Client: The target is a GNAT family acetyltransferase from Fusobacterium necrophorum.

Target sequence: MEKKKVLHRASFGICVEEKHWGNGIGKILTHNSILLAFELGYEQIELGVFADNHRAKKMYHKFGFQEWGRIPKAYRLKDGSCHDEILMGLRKEWL

Starting minibinder: PPNTVRADLTFYDDGGDPEFARFSVEVLERGLRATLLFVASGRAVRYVAPPRTLDELDDALAEFRRRVREFVQ

Modelled complex:
Amino acid sequence: MEKKKVLHRASFGICVEEKHWGNGIGKILTHNSILLAFELGYEQIELGVFADNHRAKKMYHKFGFQEWGRIPKAYRLKDGSCHDEILMGLRKEWL
Amino acid sequence: PPNTVRADLTFYDDGGDPEFARFSVEVLERGLRATLLFVASGRAVRYVAPPRTLDELDDALAEFRRRVREFVQ
Repeated sequence: MEKKKVLHRASFGICVEEKHWGNGIGKILTHNSILLAFELGYEQIELGVFADNHRAKKMYHKFGFQEWGRIPKAYRLKDGSCHDEILMGLRKEWL
Repeated sequence: PPNTVRADLTFYDDGGDPEFARFSVEVLERGLRATLLFVASGRAVRYVAPPRTLDELDDALAEFRRRVREFVQ
């Protein structure tokens, strides 16, 4: 293996305004992003999600993402509250 | 613009070198705008379509992916 150590990895992010939650747009965008990454030759996709974002975590689990880690208090909001970040990954070979 | 849905894919190289590709897509009131940009070279695939339904959005994104595959071959 003579290639760079991390070129096989892609990072995914999505922002869906609340009024579009539950109508399927996020699922369609996530699915097509997964397909794009794997079609381009990447071997895994990685993301972070708030630990309390149960809707997004459920969707990611349905696509086959698995939890790889947790960063306690990864984000601090304006009101001073903190949110843990769950790190999740999906490998092409699992599909 | 307000009322958008956006997704991003970032492809990284090892050691933090900035040679990577950025995929972004926005779903706006007037349609889909999708871009894959290779940052260092400035090469890009851009696609605009007016999907009206979720099925049409899925089809438009499939077409975008076909154009990307053709571009990188």

Consultant: Every structure and outcome here reflects a computed view of the interface, not a laboratory measurement.

Client: Binder V25, in the second strand, rests on target L29. Does V25I gain or lose affinity?

Consultant: Neither; predicted affinity is about the same. Isoleucine still meets L29, suggesting room for an extra methyl group. The starting design remains the incumbent.

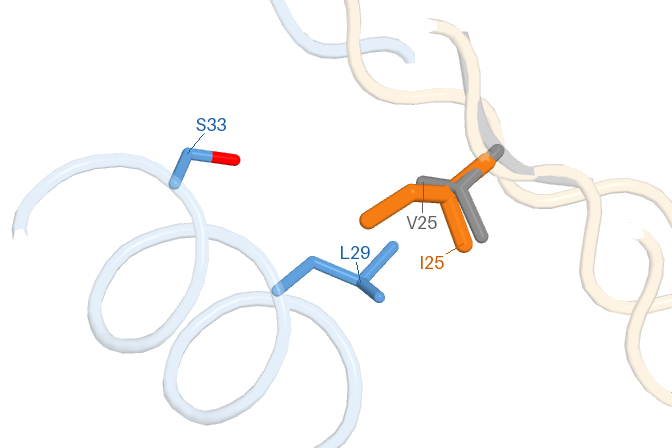
V25I beside target L29 and S33, with the old side chain gray, the new one orange and target residues blue. Throughout, dashed lines are the polar contacts of just the one model drawn; the text follows the consensus of the predictions, so the two can differ.

Client: Binder L9, in the first strand, sits against target F12, S33, L36 and A37. Is L9F bad news for binding?

Consultant: Yes, predicted binding suffers. Phenylalanine keeps those contacts except L36, and binder A7 loses target L29. The rigid ring probably fits less well between the target's strand and helix.

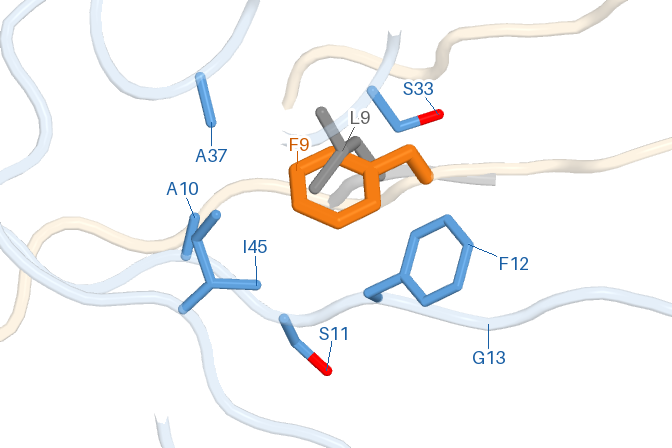
L9F among target F12, S33 and A37.

Client: Binder V27, in the second strand, touches target L29. Could V27F together with L9N give a tighter hold?

Consultant: No, the modelled hold is far looser, in a different pose. N9 only grazes target R9 and L87, while F27 pairs its backbone with target C15 and E17 and meets H20 and I25. Losing leucine's nonpolar packing may be responsible, though this variant cannot separate the substitutions.

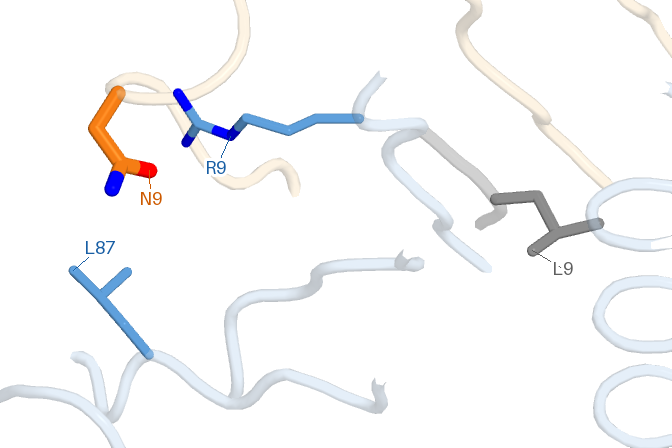
L9N near target R9 and L87, with the old binder overlaid on the new pose.

Client: Binder D13, in a loop, brushes target K4 and L7. Could D13E cost some grip?

Consultant: No, the predicted grip stays much as before. Glutamate keeps the charge and the same faint contacts, so its extra length probably matters little.

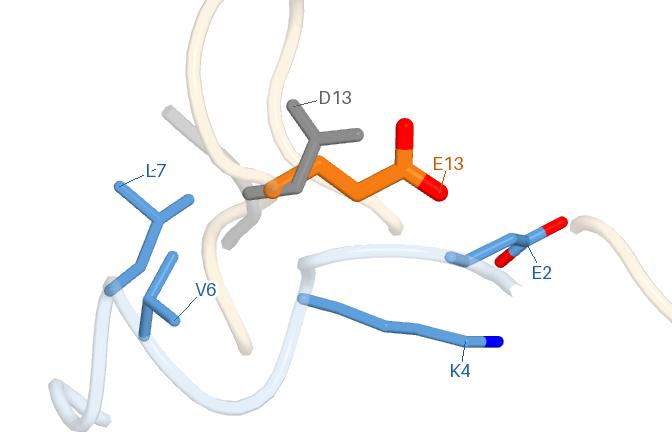
D13E near target K4 and L7.

Client: Can L9Y, replacing the leucine against target F12 and the neighboring helix, be regarded as beneficial?

Consultant: No, it is predicted to be detrimental. Tyrosine touches target F12, S33 and L36 and hydrogen-bonds to S33, but gives up A37. Binder A7 and F23 also lose packing, suggesting that the ring disturbs its neighbors.

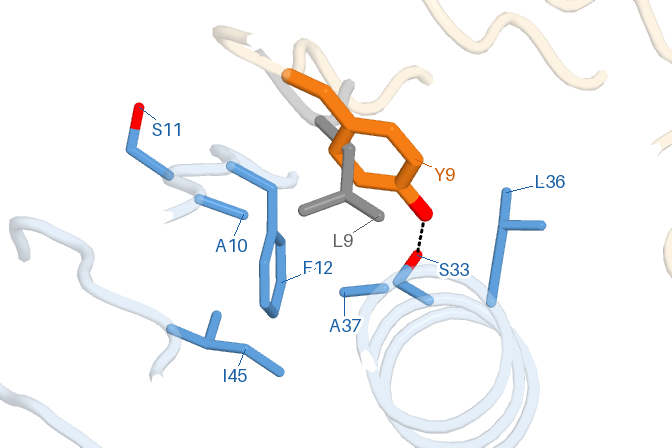
L9Y among target F12, S33, L36 and A37.

Client: Binder A7, in the first strand, touches target I14 and L29, while loop residue G15 skims target V6. Is A7Q with G15Q a downgrade?

Consultant: No, essentially a lateral move in the predictions. Q7 meets target F12 and L29 and hydrogen-bonds to the G13 backbone; Q15 has no lasting contact. Binder R6 switches backbone partners from target C15 to V16, and some nearby packing disappears, so gains and losses may cancel.

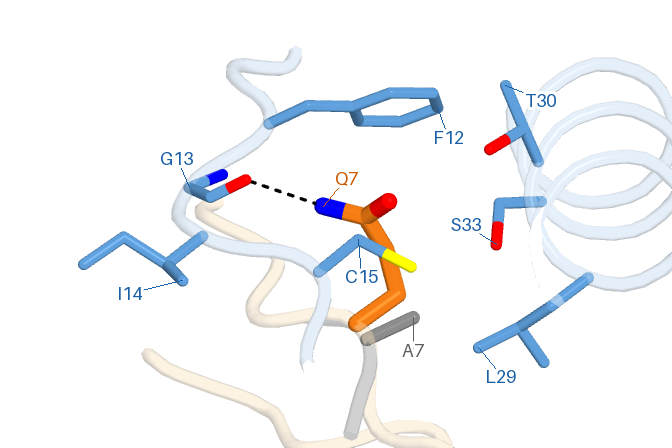
A7Q beside target F12, G13, I14 and L29.

Client: Does L9P, removing the leucine that meets target F12, S33, L36 and A37, gain or lose affinity?

Consultant: It loses a great deal of predicted affinity. The pose changes, leaving P9 without a stable contact. Proline lacks both leucine's reach and a backbone NH, so it probably disrupts the strand as well as the packing.

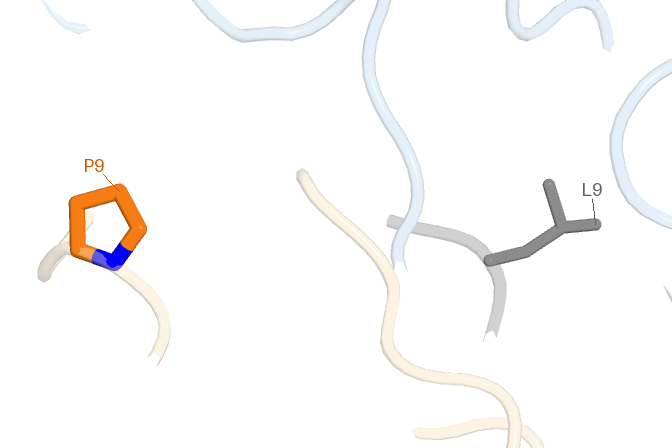
L9P, with the old binder overlaid on the new pose.

Client: Binder V25 touches target L29, and L54, in the binder's helix, touches target G24 and I28. Is V25L with L54V bad news?

Consultant: No, the prediction is neutral news. L25 retains L29, and the shorter V54 retains I28 but not G24. Both sites appear to tolerate modest aliphatic changes.

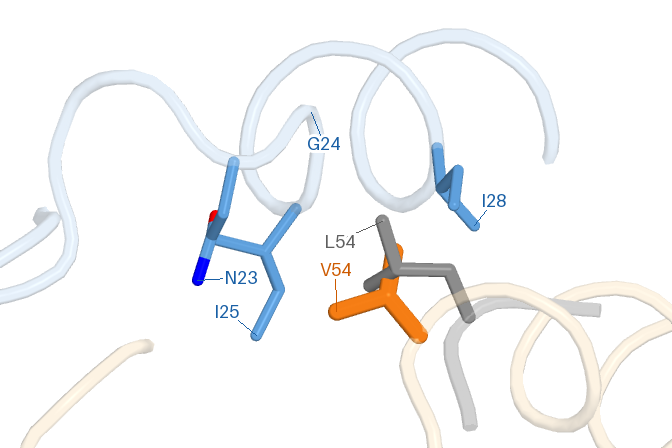
L54V near target G24 and I28.

Client: Could L9N alone, at the site against target F12 and the helix, tighten the hold?

Consultant: No, the computed hold is far looser. The pose shifts, N9 has no settled partner, and binder V5 loses target V16, I25 and L29. This substitution is damaging even without V27F, probably because an amide suits the largely nonpolar site poorly.

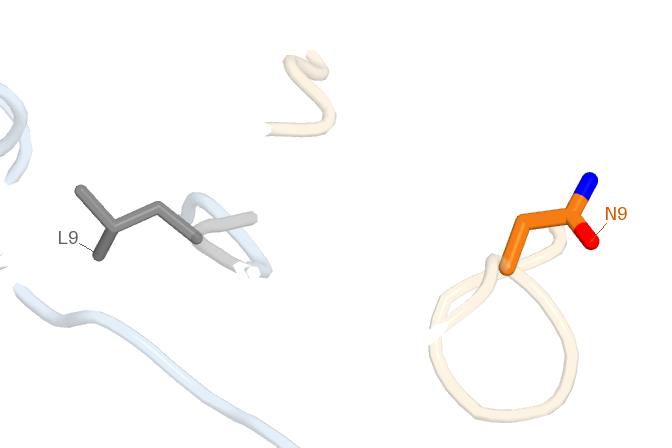
L9N, with the old binder superimposed on the new pose.

Client: Could L9S, putting a small side chain in that same site, cost some grip?

Consultant: Yes, the predicted grip loosens greatly. S9 merely brushes target S11, and in the shifted pose binder F23 and V25 make backbone bonds to target G13. Serine seems too small and polar to anchor the first strand.

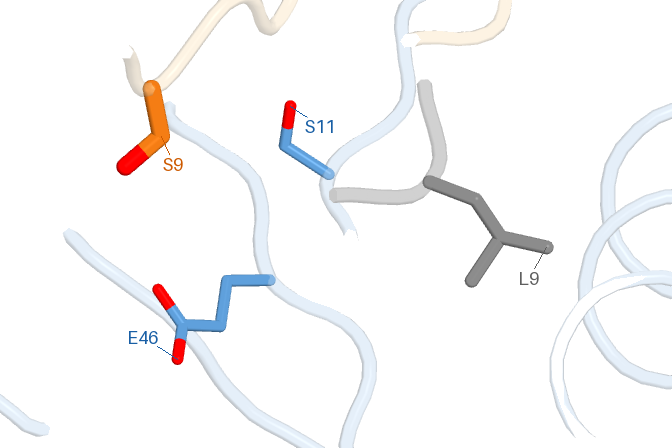
L9S near target S11 and E46, with the old binder overlaid on the new pose.

Client: Binder A7 touches target I14 and L29. Binder R65, in the helix, hydrogen-bonds to target N32, lies against L35, L36 and E39, and forms a salt bridge with E39. Is A7L with R65M beneficial?

Consultant: No, it is predicted to be highly detrimental. No reliable pose emerges, so the new contacts are unknown. Methionine cannot form that salt bridge and leucine might crowd the strand, but neither can be singled out.

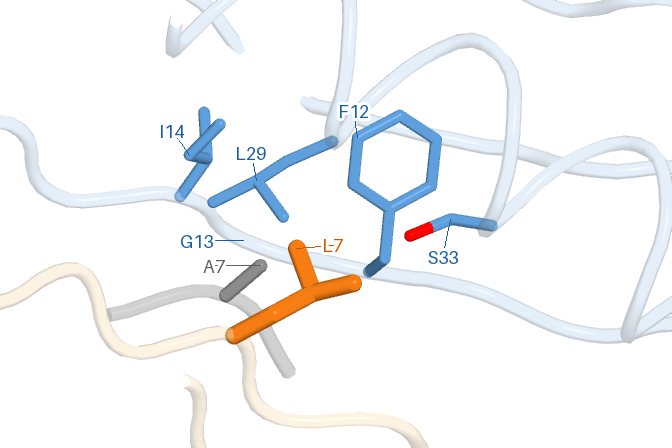
A7L with target F12, I14 and L29.

Client: Binder T4, in the first strand, has a backbone hydrogen bond to target E17; V48, in the fourth, has no regular target contact. Is T4I with V48T a downgrade?

Consultant: No, a predicted upgrade, and this variant becomes the incumbent. I4 pairs backbone to backbone with target E17 and rests on H20, while T48 stays off the interface. Isoleucine's strand preference and nonpolar surface may help, but V48T could contribute indirectly.

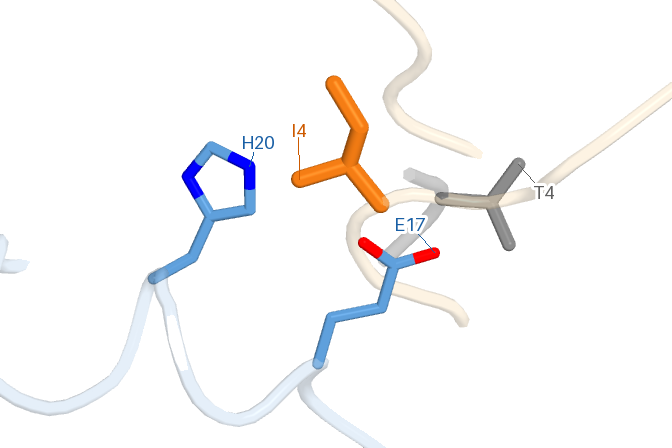
T4I beside target E17 and H20.

Client: In this incumbent, loop residues D13 and G15 have no persistent target contacts. Does D13E with G15M gain or lose affinity?

Consultant: It loses predicted affinity. E13 only skims target V6 and M15 finds no steady partner, so the contacts do not explain the loss. D13E was neutral in the starting design, which hints that the loop misses glycine's flexibility, although G15Q was tolerated alongside A7Q.

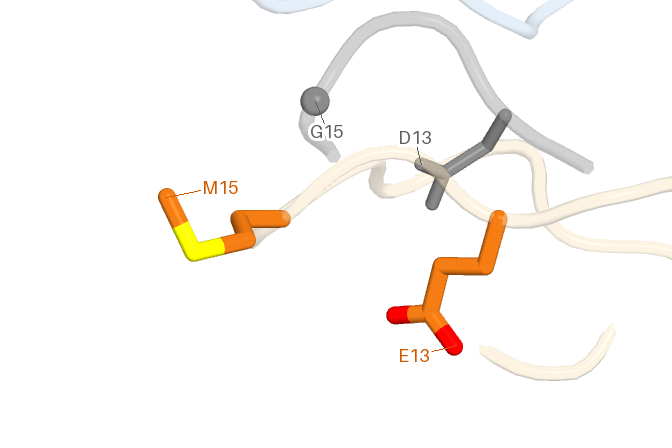
D13E and G15M, with the old binder overlaid on the new pose.

Client: Binder loop residue D14 grazes target K4 and L7, and helix residue L61 touches target N32. Is D14W with L61Y bad news?

Consultant: Yes, predicted binding suffers badly. Yet W14 lies against target L7, and Y61 meets target L29 and N32 and hydrogen-bonds to S33. These added contacts leave the decline unexplained; either bulky ring might strain the binder.

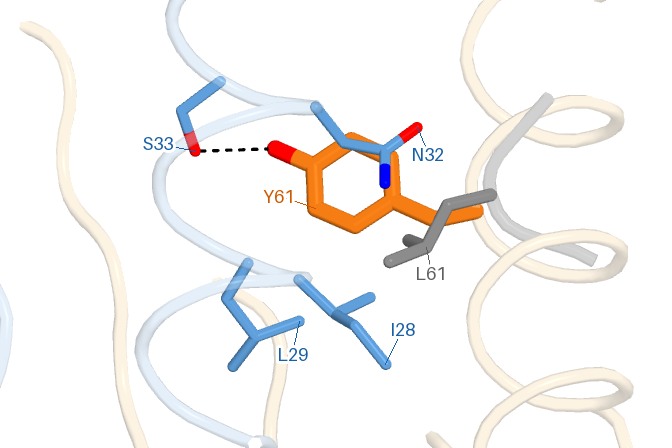
L61Y among target L29, N32 and S33.

Client: Binder L9 now touches target F12 and S33, while loop residue D17 has no stable contact. Could L9P with D17V give a tighter hold?

Consultant: No, a far looser one is predicted. The pose shifts, P9 only brushes target V6 and L7, V17 has no lasting partner, and binder I4 loses target E17 and H20. Proline is the likely cause, given its earlier effect alone.

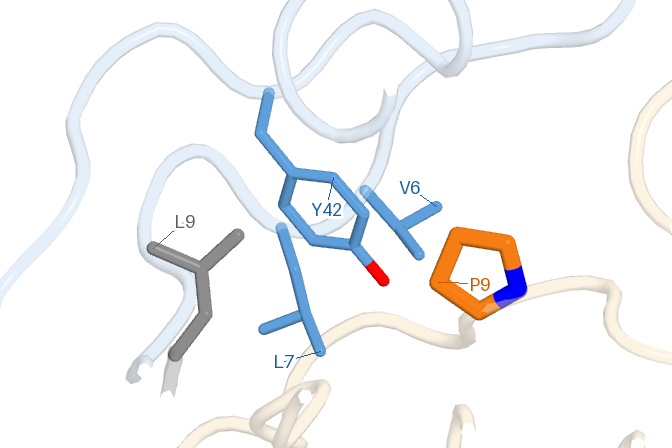
L9P near target V6, L7 and Y42, with the old binder overlaid on the new pose.

Client: Could D17V alone, replacing that noncontacting loop aspartate, cost some grip?

Consultant: No, the predicted grip tightens, making this the incumbent. V17 still has no steady target contact. Binder N3 gains a hydrogen bond to target K19, and N3 and V5 meet target H20, while I4 loses target E17 and H20 and V5 loses target I14. The benefit is presumably indirect, perhaps through loop shape or charge.

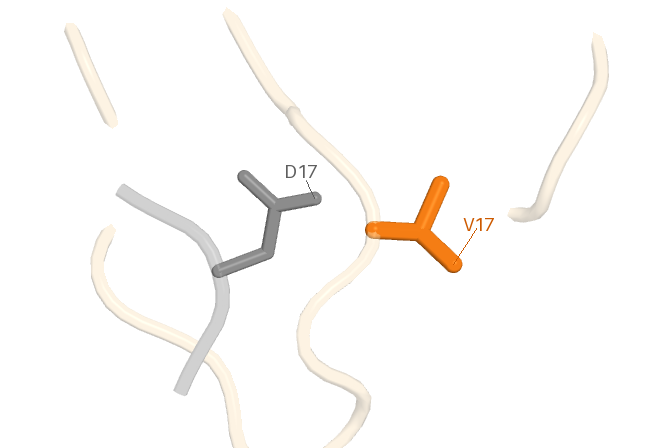
D17V, with the old binder overlaid on the new pose.

Client: Which design is best overall?

Consultant: The one carrying T4I, V48T and D17V, which has a confidently modelled interface and is predicted to bind far better than the start.

Final sequence: PPNIVRADLTFYDDGGVPEFARFSVEVLERGLRATLLFVASGRAVRYTAPPRTLDELDDALAEFRRRVREFVQ

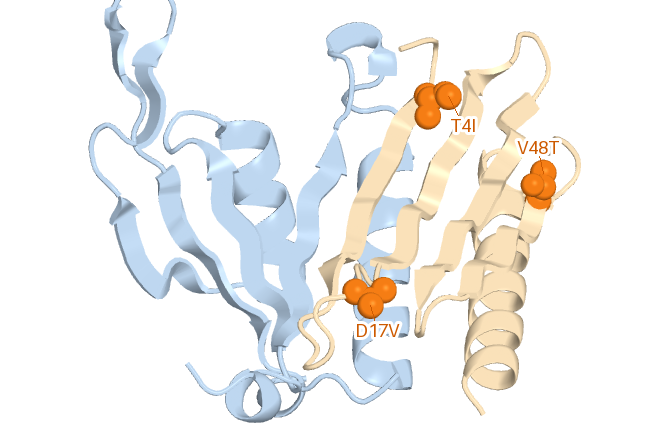
The final complex, with the target pale blue, the binder pale orange and the side chains from T4I, D17V and V48T as orange spheres.

Client: What does this target want from a binder?

Consultant: The predictions favor a strand whose R6, D8 and T10 backbones pair with target C15, G13 and S11, with nonpolar side chains at binder positions 5, 7, 9 and 11. Leucine at 9 is the clearest preference: the aromatic replacements fare worse, and asparagine, serine and proline far worse.

Alongside, binder F23 and an aliphatic residue at 25 cover target L29. The binder's helix supplies nonpolar L54 and L57 for target I28, V68 and V72 for target L40, and positively charged R65 and R69 for target E39, though these helix roles rest mainly on modelled contacts.

The predictions also favor keeping binder I4 with T48, plus V17, and avoiding the pairs A7L with R65M, D14W with L61Y, and D13E with G15M.